Interviewer: Which surface of the target does the binder cover?

Designer: A strand and its neighboring helix on a DUF1636 domain-containing protein from Alphaproteobacteria. The binder is a nanobody, numbered sequentially along its chain. All structures and binding effects here are computed, not measured.

Interviewer: The target sequence is MSLYLQICQSCLPVEDKTLPDDAAFMNLQAALQTAGFEARIVSAPCLGVCSAPTSLTLQSEKRASYIFKDIDLKRDQADIIATCRLYLDSDNGWIEDARECGRLRHLLHAKIPAI

The starting nanobody is QVQLVESGGGSVQAGGSLRLSCAASGNISIIALMGWFRQAPGKEREGVAALNTEYGDTYYADSVKGRFTVSLDNAKNTVYLQMNSLKPEDTALYYCAASNFEYYYGRLKDKFYMYWGQGTQVTVSA

Backbone model:
């Protein structure tokens, strides 16, 4: 099953960047790959949560969709990975016990049932 | 894994046009970003154009804006680079590249692309 993540990146500075953000994105990509997820990660359009950057969606075919706010890509990588695993292990992406999601348990903005 | 095969390179005179093709195969459902890069002899490889596969957004190096167009044919899993008004300085080995990951500021940076074709030569004579 392919995992689909959208990350809001529009609040990031636009000029010559050797930012920690480059490394944070490269590290997240590597962590998802090391965890064995078949993942597709794109820059999100505006998700309506710009006052609480960074937002991240978690989506997959025939699964619920999640929007998280206040994601720190450096701090939260392990919790993102754990959340992705719980999400993919569920039948329809509906995480009933979020204790293993760590900080992401407290960062949920919205969840939308599978259709 | 993703495999990329370029075609359409060749020689043309300045002012001419070429269309490069890049056929993608394998696990293509994970591709988020497709890009074209080029390397002239003695120079670093540089990003030329990129296309986001989800929203169809396109991005271009300043040196090719208005002359080059990147597009995607989803039915054929093939990305194209239409190169018009070619100049001798466009002479290079052109690479197709792909990534499962789109980073906003890295769309034309080769270090964010993980799958690469073998390249196709474009030569533009004066």
């Amino acid at each position: 099953m392919s995992l689909y993540l959208q990350i809001c990146q529009s609040c990031l500075p636009v000029e010559d960047k050797t930012l920690p953000d480059d490394a944070a994105f490269m590290n997240l990509q590597a962590a998802l790959q090391t965890a064995g997820f078949e993942a597709r990660i794109v820059s999100a359009p505006c998700l309506g949560v710009c006052s609480a950057p960074t937002s991240l969606t978690l989506q997959s075919e025939k699964r619920a969709s999640y929007i998280f706010k206040d994601i720190d890509l450096k701090r939260d990588q392990a919790d993102i990975i754990a959340t992705c695993r719980l999400y993919l292990d569920s039948d329809n992406g509906w995480i009933e016990d979020a204790r293993e999601c760590g900080r992401l348990r407290h960062l949920l903005h919205a969840k939308i049932p599978a259709i | 894994q993703v495999q990329l095969v370029e075609s359409g390179g060749g020689s043309v005179q300045a002012g001419g046009s070429l269309r490069l093709s890049c056929a993608a195969s394998g696990n293509i459902s994970i591709i988020a970003l497709m890009g074209w890069f080029r390397q002239a002899p003695g120079k670093e490889r540089e990003g030329v154009a990129a296309l986001n596969t989800e929203y169809g957004d396109t991005y271009y190096a300043d040196s090719v804006k208005g002359r080059f167009t990147v597009s995607l044919d989803n039915a054929k899993n093939t990305v194209y680079l239409q190169m018009n008004s070619l100049k001798p300085e466009d002479t290079a080995l052109y690479y197709c590249a792909a990534s499962n990951f789109e980073y906003y500021y890295g769309r034309l940076k080769d270090k964010f692309y993980m799958y690469w074709g073998q390249g196709t030569q474009v030569t533009v004579s004066a």

Substituted residues are always the binder's, and their partners the target's. The opening step makes two CDR3 substitutions, Ser99 to Thr and Asn100 to Leu. Ser99 grazes Gln29, while Asn100 hydrogen-bonds to the backbones of Ala39 and Ile41. What happens?

Designer: The calculation strongly disfavors the pair and finds no reliable pose. Leucine cannot make side-chain hydrogen bonds, which may contribute. The start remains the incumbent, the best design so far, on which each step builds.

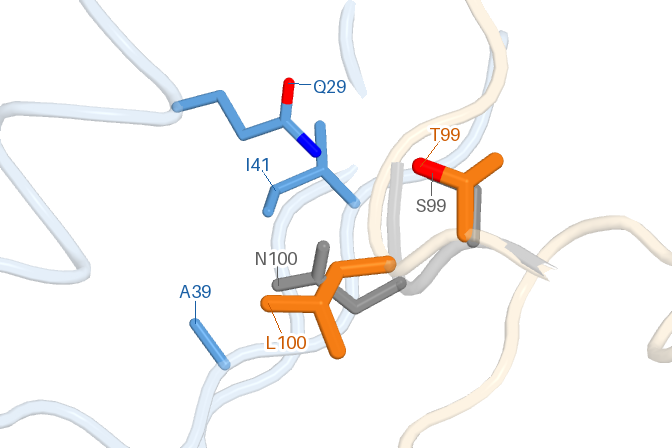
Asn100 to Leu and Ser99 to Thr, overlaid on the incumbent's pose near target Gln29, Ala39 and Ile41, with old side chains gray, new ones orange and target residues blue. Only one of the repeated predictions is pictured each time, with dashes for its possible hydrogen bonds; some don't hold up in repeat predictions, and the text doesn't count them.

Interviewer: What about Tyr103 to Asp with Tyr105 to Gly? Tyr103 hydrogen-bonds to Asp22 and lies against it and Phe25; Tyr105 brushes Gln9.

Designer: That is a much poorer predicted binder, with no dependable placement. Aspartate probably sacrifices aromatic packing while bringing like charge toward target Asp22.

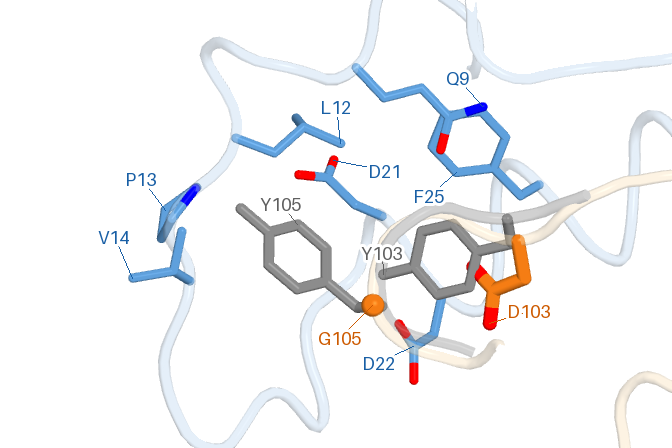
Tyr103 to Asp and Tyr105 to Gly, overlaid on the incumbent's pose near target Gln9, Asp22 and Phe25.

Interviewer: Now Ala32 to Ser, Glu54 to Arg and Asn100 to Thr. Ala32 skims the strand, Asn100 bonds to its backbone, and Glu54, in CDR2, hydrogen-bonds to Tyr4 and salt-bridges Arg40.

Designer: These are heavily disfavored, leaving the pose uncertain. An arginine facing target Arg40 plausibly turns attraction into repulsion.

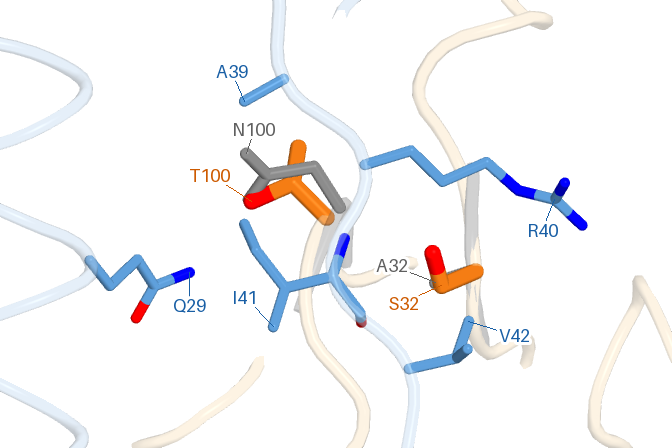
Asn100 to Thr and Ala32 to Ser, overlaid on the incumbent's pose near target Ala39, Arg40 and Ile41.

Interviewer: And Thr53 to Leu with Glu102 to Ile? Thr53 hydrogen-bonds to Arg40, and Glu102 to Gln9, Ile41 and Ser43.

Designer: The result is a far poorer predicted binder without a convincing pose. Greasy side chains may suit these polar surroundings badly.

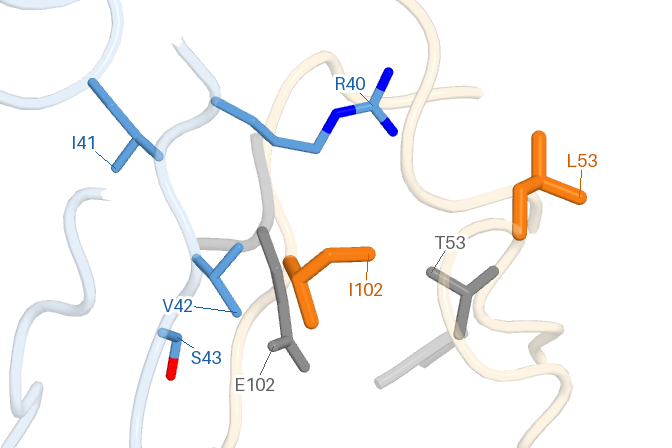
Glu102 to Ile and Thr53 to Leu beside target Arg40, Ile41 and Ser43.

Interviewer: Take Glu54 to Arg, Asn100 to Ser and Phe112 to Leu. The first two positions hold the strand; Phe112 rests on helix residues Asp22 and Met26.

Designer: The calculation disfavors them sharply and settles on no pose. Charge reversal is again a suspect, though helix packing could also suffer.

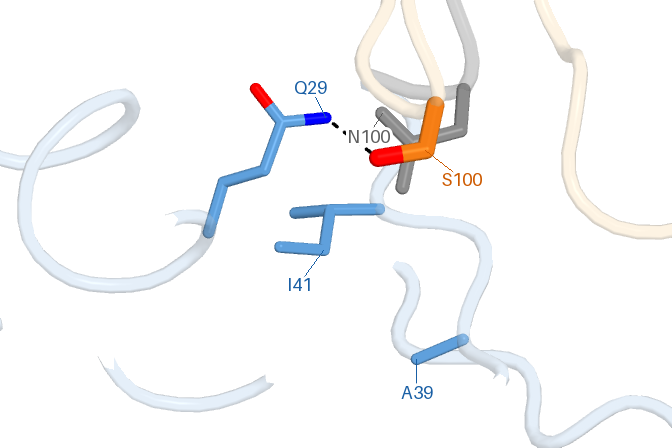
Asn100 to Ser beside target Gln29, Ala39 and Ile41.

Interviewer: Suppose Glu54 to Arg accompanies Tyr103 to Glu, changing the partners of Arg40 and of Asp22 and Phe25.

Designer: It is a much poorer predicted binder, with no trustworthy arrangement. Both substitutions likely bring like charges together. The start is still the incumbent.

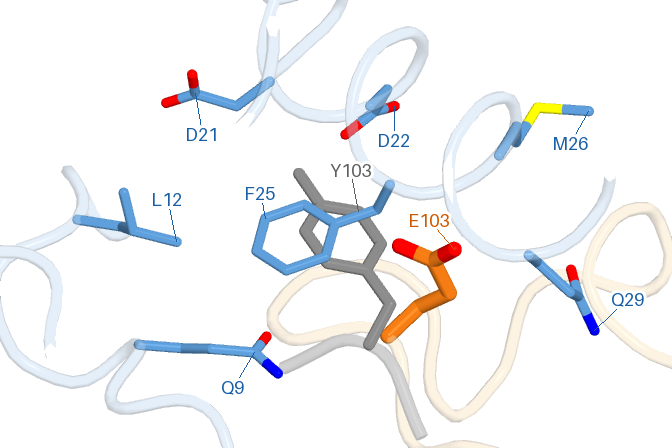
Tyr103 to Glu, overlaid on the incumbent's pose near target Asp21, Asp22 and Phe25.

Interviewer: Next come Ala32 to Val, Glu54 to Asp and Phe101 to Leu. Ala32 hardly reaches the strand, Glu54 holds Tyr4 and Arg40, and Phe101 nestles against Phe25, Gln29 and Ile41.

Designer: This trio is favored by the calculation and becomes the incumbent. Val32 packs against Arg40 and Val42, Asp54 keeps the salt bridge, and Leu101 keeps the phenylalanine's partners. Several CDR1 and CDR2 hydrogen bonds disappear, but binder Glu102 and Tyr104 gain backbone bonds to Ser43. Better strand pairing may explain the gain, though no substitution is isolated.

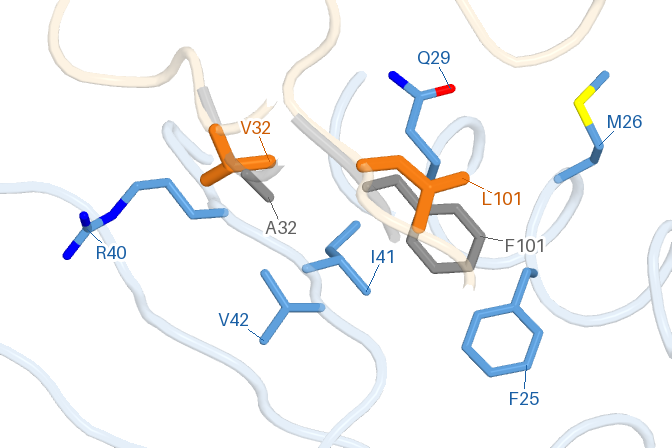
Phe101 to Leu and Ala32 to Val beside target Phe25, Arg40, Ile41 and Val42.

Interviewer: From there, how about Ile30 to Ser, Glu102 to Asp and Tyr105 to Arg? Ile30 leans on Glu38, Glu102 pairs its backbone with Ile41 and Ser43, and Tyr105 just reaches Pro20.

Designer: A better predicted binder results, and all three carry forward. Ser30 and Asp102 preserve those contacts, while Arg105 forms a salt bridge with target Asp22. That charge pairing is a plausible contributor.

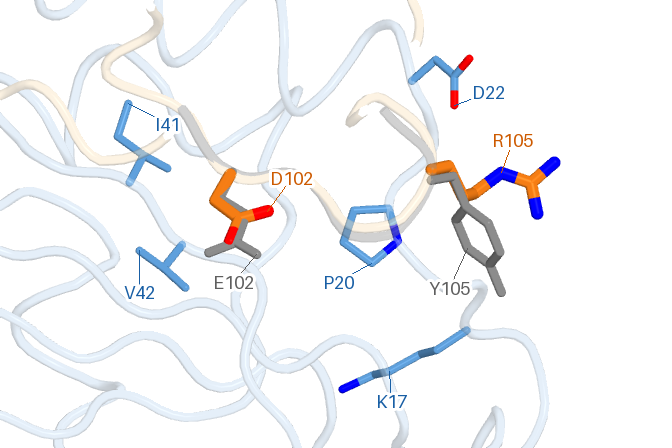
Glu102 to Asp and Tyr105 to Arg beside target Pro20, Asp22, Ile41 and Val42.

Interviewer: Consider Asn100 to Ser, Asp102 to Asn and Lys111 to Trp. Asn100 now bonds to Gln29 as well as the strand, Asp102 pairs with the strand, and Lys111 lies on Met26.

Designer: The set is strongly disfavored and cannot be placed with confidence. Serine's shorter reach or tryptophan's bulk might be responsible.

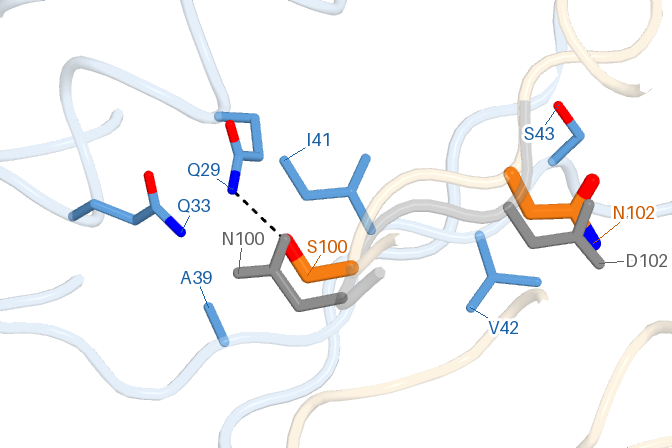
Asn100 to Ser and Asp102 to Asn beside target Gln29, Ala39, Ile41 and Ser43.

Interviewer: What of Asn27 to Ala, Tyr104 to Leu and Phe112 to Arg? Asn27 hydrogen-bonds to Glu38, Tyr104 touches Gln9 and Ser43, and Phe112 covers Asp22 and Met26.

Designer: They give a far poorer predicted binder whose pose is unresolved. Losing the ring against target Met26 is one possible cause.

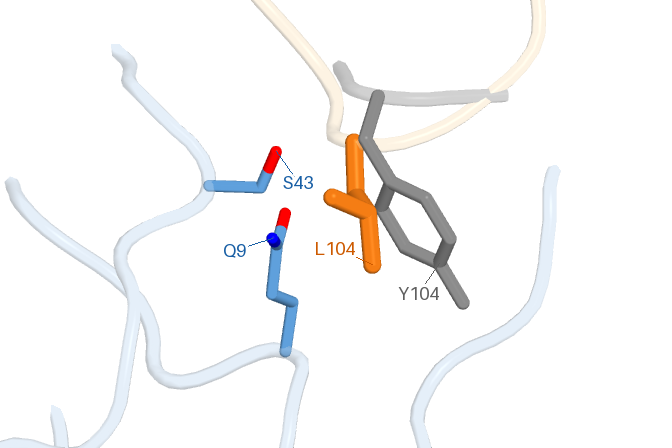
Tyr104 to Leu, overlaid on the incumbent's pose near target Gln9 and Ser43.

Interviewer: Then Ser29 to Ala, Ser30 to Arg and Tyr103 to Asn. Both serines contact Glu38, and Tyr103 engages Asp22 and Phe25.

Designer: Heavily disfavored by the calculation, with no credible pose. Asparagine is uncharged, so the missing ring may matter at binder position 103, although the CDR1 substitutions cloud that inference.

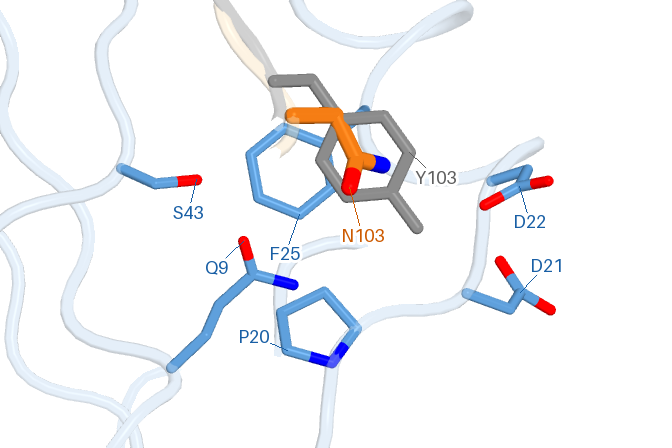
Tyr103 to Asn beside target Asp22 and Phe25.

Interviewer: How do Tyr103 to Trp, Lys111 to Gly and Met114 to Thr fare? The old residues sit along the helix, on Asp22 and Phe25, on Met26 and on Gln29 respectively.

Designer: The variant is a poorer predicted binder. Trp103 retains the packing and a hydrogen bond to Asp22, but loses the bond to its backbone. Gly111 and Thr114 scarcely reach their partners, so thinner helix coverage probably costs something.

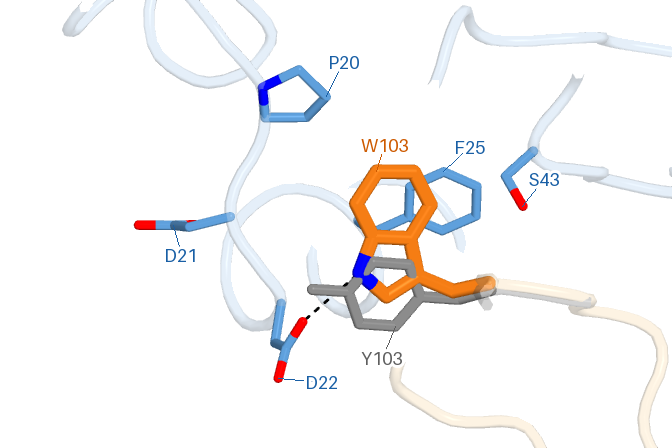
Tyr103 to Trp beside target Asp22, Phe25 and Ser43.

Interviewer: And Asn100 to Thr with Asp102 to Glu? Asn100 links Gln29, Ala39 and Ile41; Asp102 pairs with Ile41 and Ser43.

Designer: The calculation disfavors this pair. Glu102 makes the same contacts as aspartate, while Thr100 loses the Ala39 bond and the packing against Gln29. That suggests threonine reaches too little of the target.

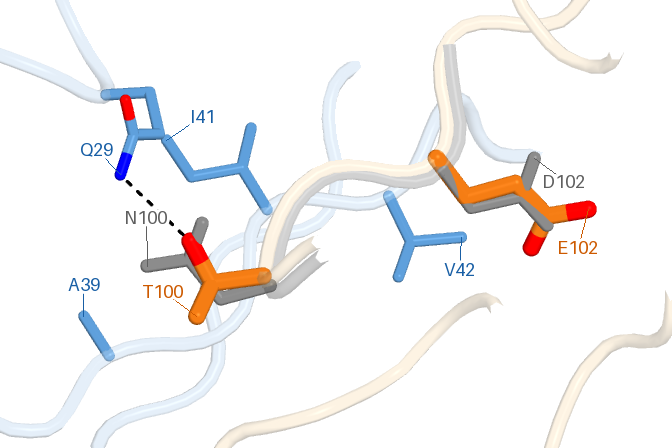
Asn100 to Thr and Asp102 to Glu beside target Gln29, Ala39 and Ile41.

Interviewer: Now Leu101 to Phe joins Asp102 to Glu. Leu101 sits among Phe25, Gln29 and Ile41, next to the strand-paired Asp102.

Designer: This is a much poorer predicted binder, lacking a reliable pose. Both residues were accommodated in the starting design, so context seems to matter; the contacts don't explain how.

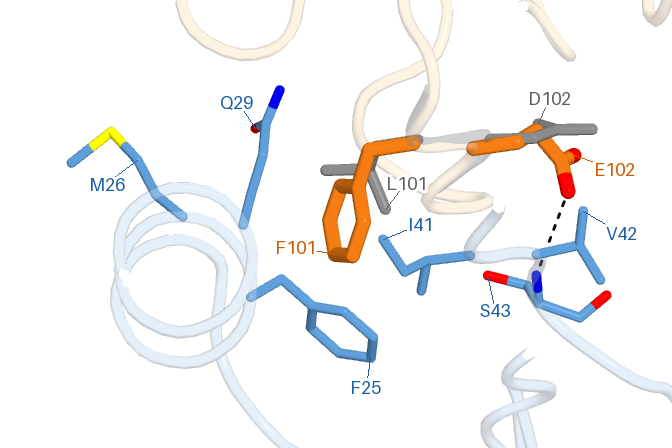
Leu101 to Phe and Asp102 to Glu beside target Phe25, Gln29, Ile41 and Ser43.

Interviewer: What follows from Asp102 to Phe, Tyr104 to Leu and Phe112 to His? Asp102 lies on Val42, Tyr104 on Gln9 and Ser43, and Phe112 on Asp22 and Met26.

Designer: The combination is sharply disfavored, and its placement is doubtful. A bulky ring at binder position 102 could disturb the strand pairing.

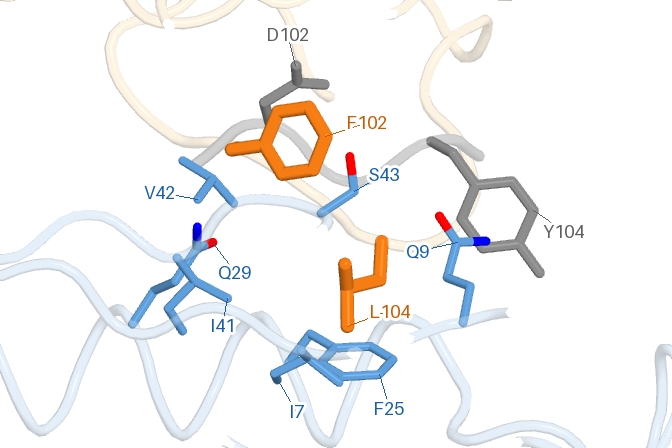
Asp102 to Phe and Tyr104 to Leu beside target Gln9, Val42 and Ser43.

Interviewer: Take Asn27 to Ser, Tyr104 to Asn and Tyr115 to Ser. Asn27 bonds to Glu38, Tyr104 contacts Gln9 and Ser43, and Tyr115 grazes Gln33.

Designer: Predicted binding is essentially unchanged, so the incumbent stays. Neither serine holds a steady contact, but Asn104 keeps the tyrosine's partners, and binder Ser99 and Phe112 gain bonds to Gln29. The three original side chains appear replaceable.

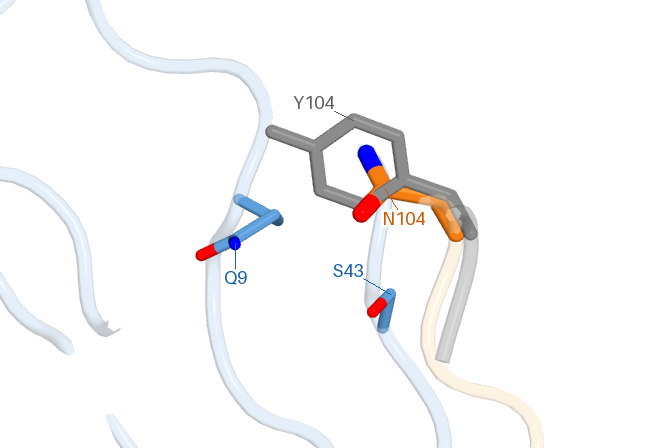
Tyr104 to Asn beside target Gln9 and Ser43.

Interviewer: What about Val32 to Ala, Asn100 to Ser and Leu101 to Phe? Val32 touches Arg40 and Val42, while the other two bridge helix and strand.

Designer: The calculation strongly disfavors them. Ala32 loses Val42, and Ser100 loses the Ala39 bond and Gln29 packing, while Phe101 keeps the same partners. Despite new contacts elsewhere, the two smaller side chains probably leave a looser fit.

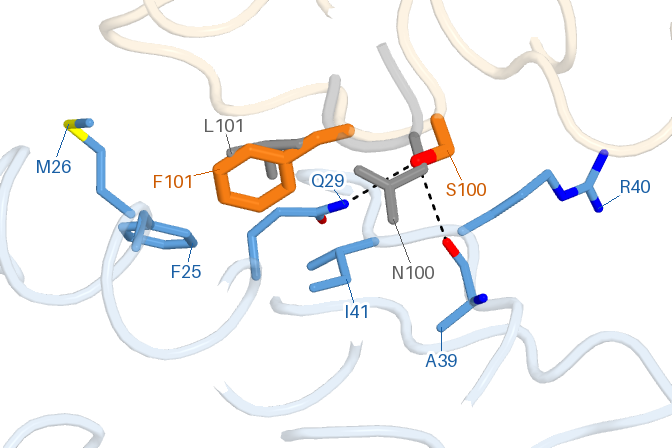
Leu101 to Phe and Asn100 to Ser beside target Phe25, Gln29, Ala39 and Ile41.

Interviewer: And Asn100 to Arg with Met114 to Gln? Asn100 bonds to Gln29, Ala39 and Ile41, and Met114 rests on Gln29.

Designer: That is a better predicted binder and the new incumbent. Arg100 keeps the Ile41 backbone bond, stretches along Gln29 and Gln33, and bonds to the backbone of Phe37. Gln114 both packs against Gln29 and hydrogen-bonds to it, while binder Ser29 and Ser30 gain bonds to Ser2 and Glu38. Long polar side chains seem to suit this glutamine-lined face, though the two share the credit.

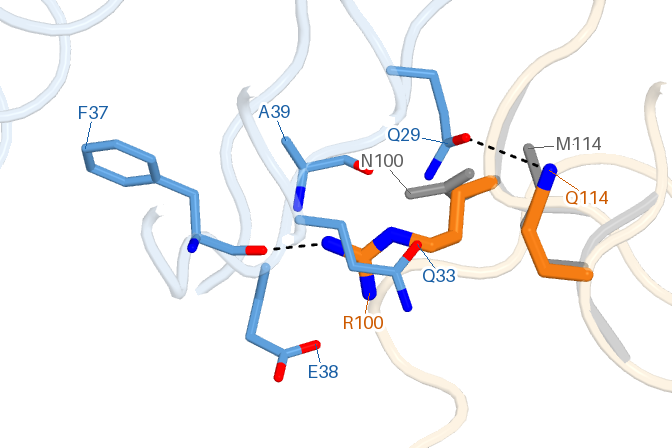
Asn100 to Arg and Met114 to Gln beside target Gln29, Gln33 and Phe37.

Interviewer: Which design is best overall?

Designer: That one, a far better predicted binder than the start, with a confidently modelled interface. It carries Ser30, Val32, Asp54, Arg100, Leu101, Asp102, Arg105 and Gln114.

Its sequence is QVQLVESGGGSVQAGGSLRLSCAASGNISSIVLMGWFRQAPGKEREGVAALNTDYGDTYYADSVKGRFTVSLDNAKNTVYLQMNSLKPEDTALYYCAASRLDYYRGRLKDKFYQYWGQGTQVTVSA

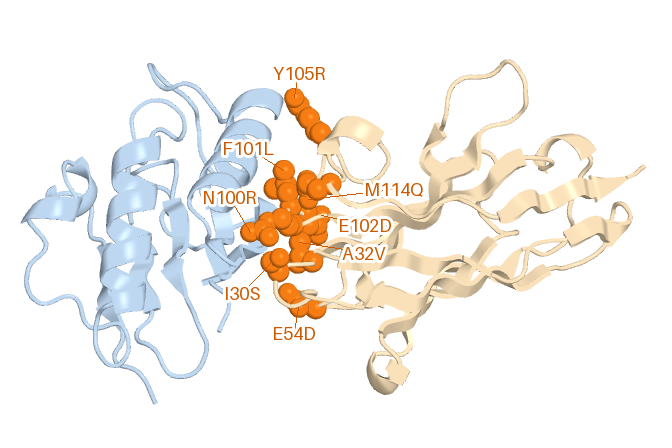
The whole final complex, target pale blue and binder pale orange, with side chains that differ from the start as orange spheres.

Interviewer: So what does this target want from a binder?

Designer: The predictions favor a CDR3 whose backbone, at positions 100, 102 and 104, pairs with target Ile41 and Ser43. Around that, they favor a long hydrogen-bond donor at binder position 100, leucine at 101 against target Phe25 and Ile41, aspartate at 102, and tyrosine at 103 against target Asp22 and Phe25. Binder Phe112 and Lys111 cover target Met26, and Gln114 suits target Gln29. Charges should be complementary: binder Asp54, with Val32 nearby, meets target Arg40, and binder Arg105 meets target Asp22.

Since substitutions always come in groups, these preferences are inferences. The predictions argue against arginine at binder position 54, serine, threonine or leucine at 100, greasy side chains at 102, losing the ring at 103, and trimming the side chains that cover the target's helix.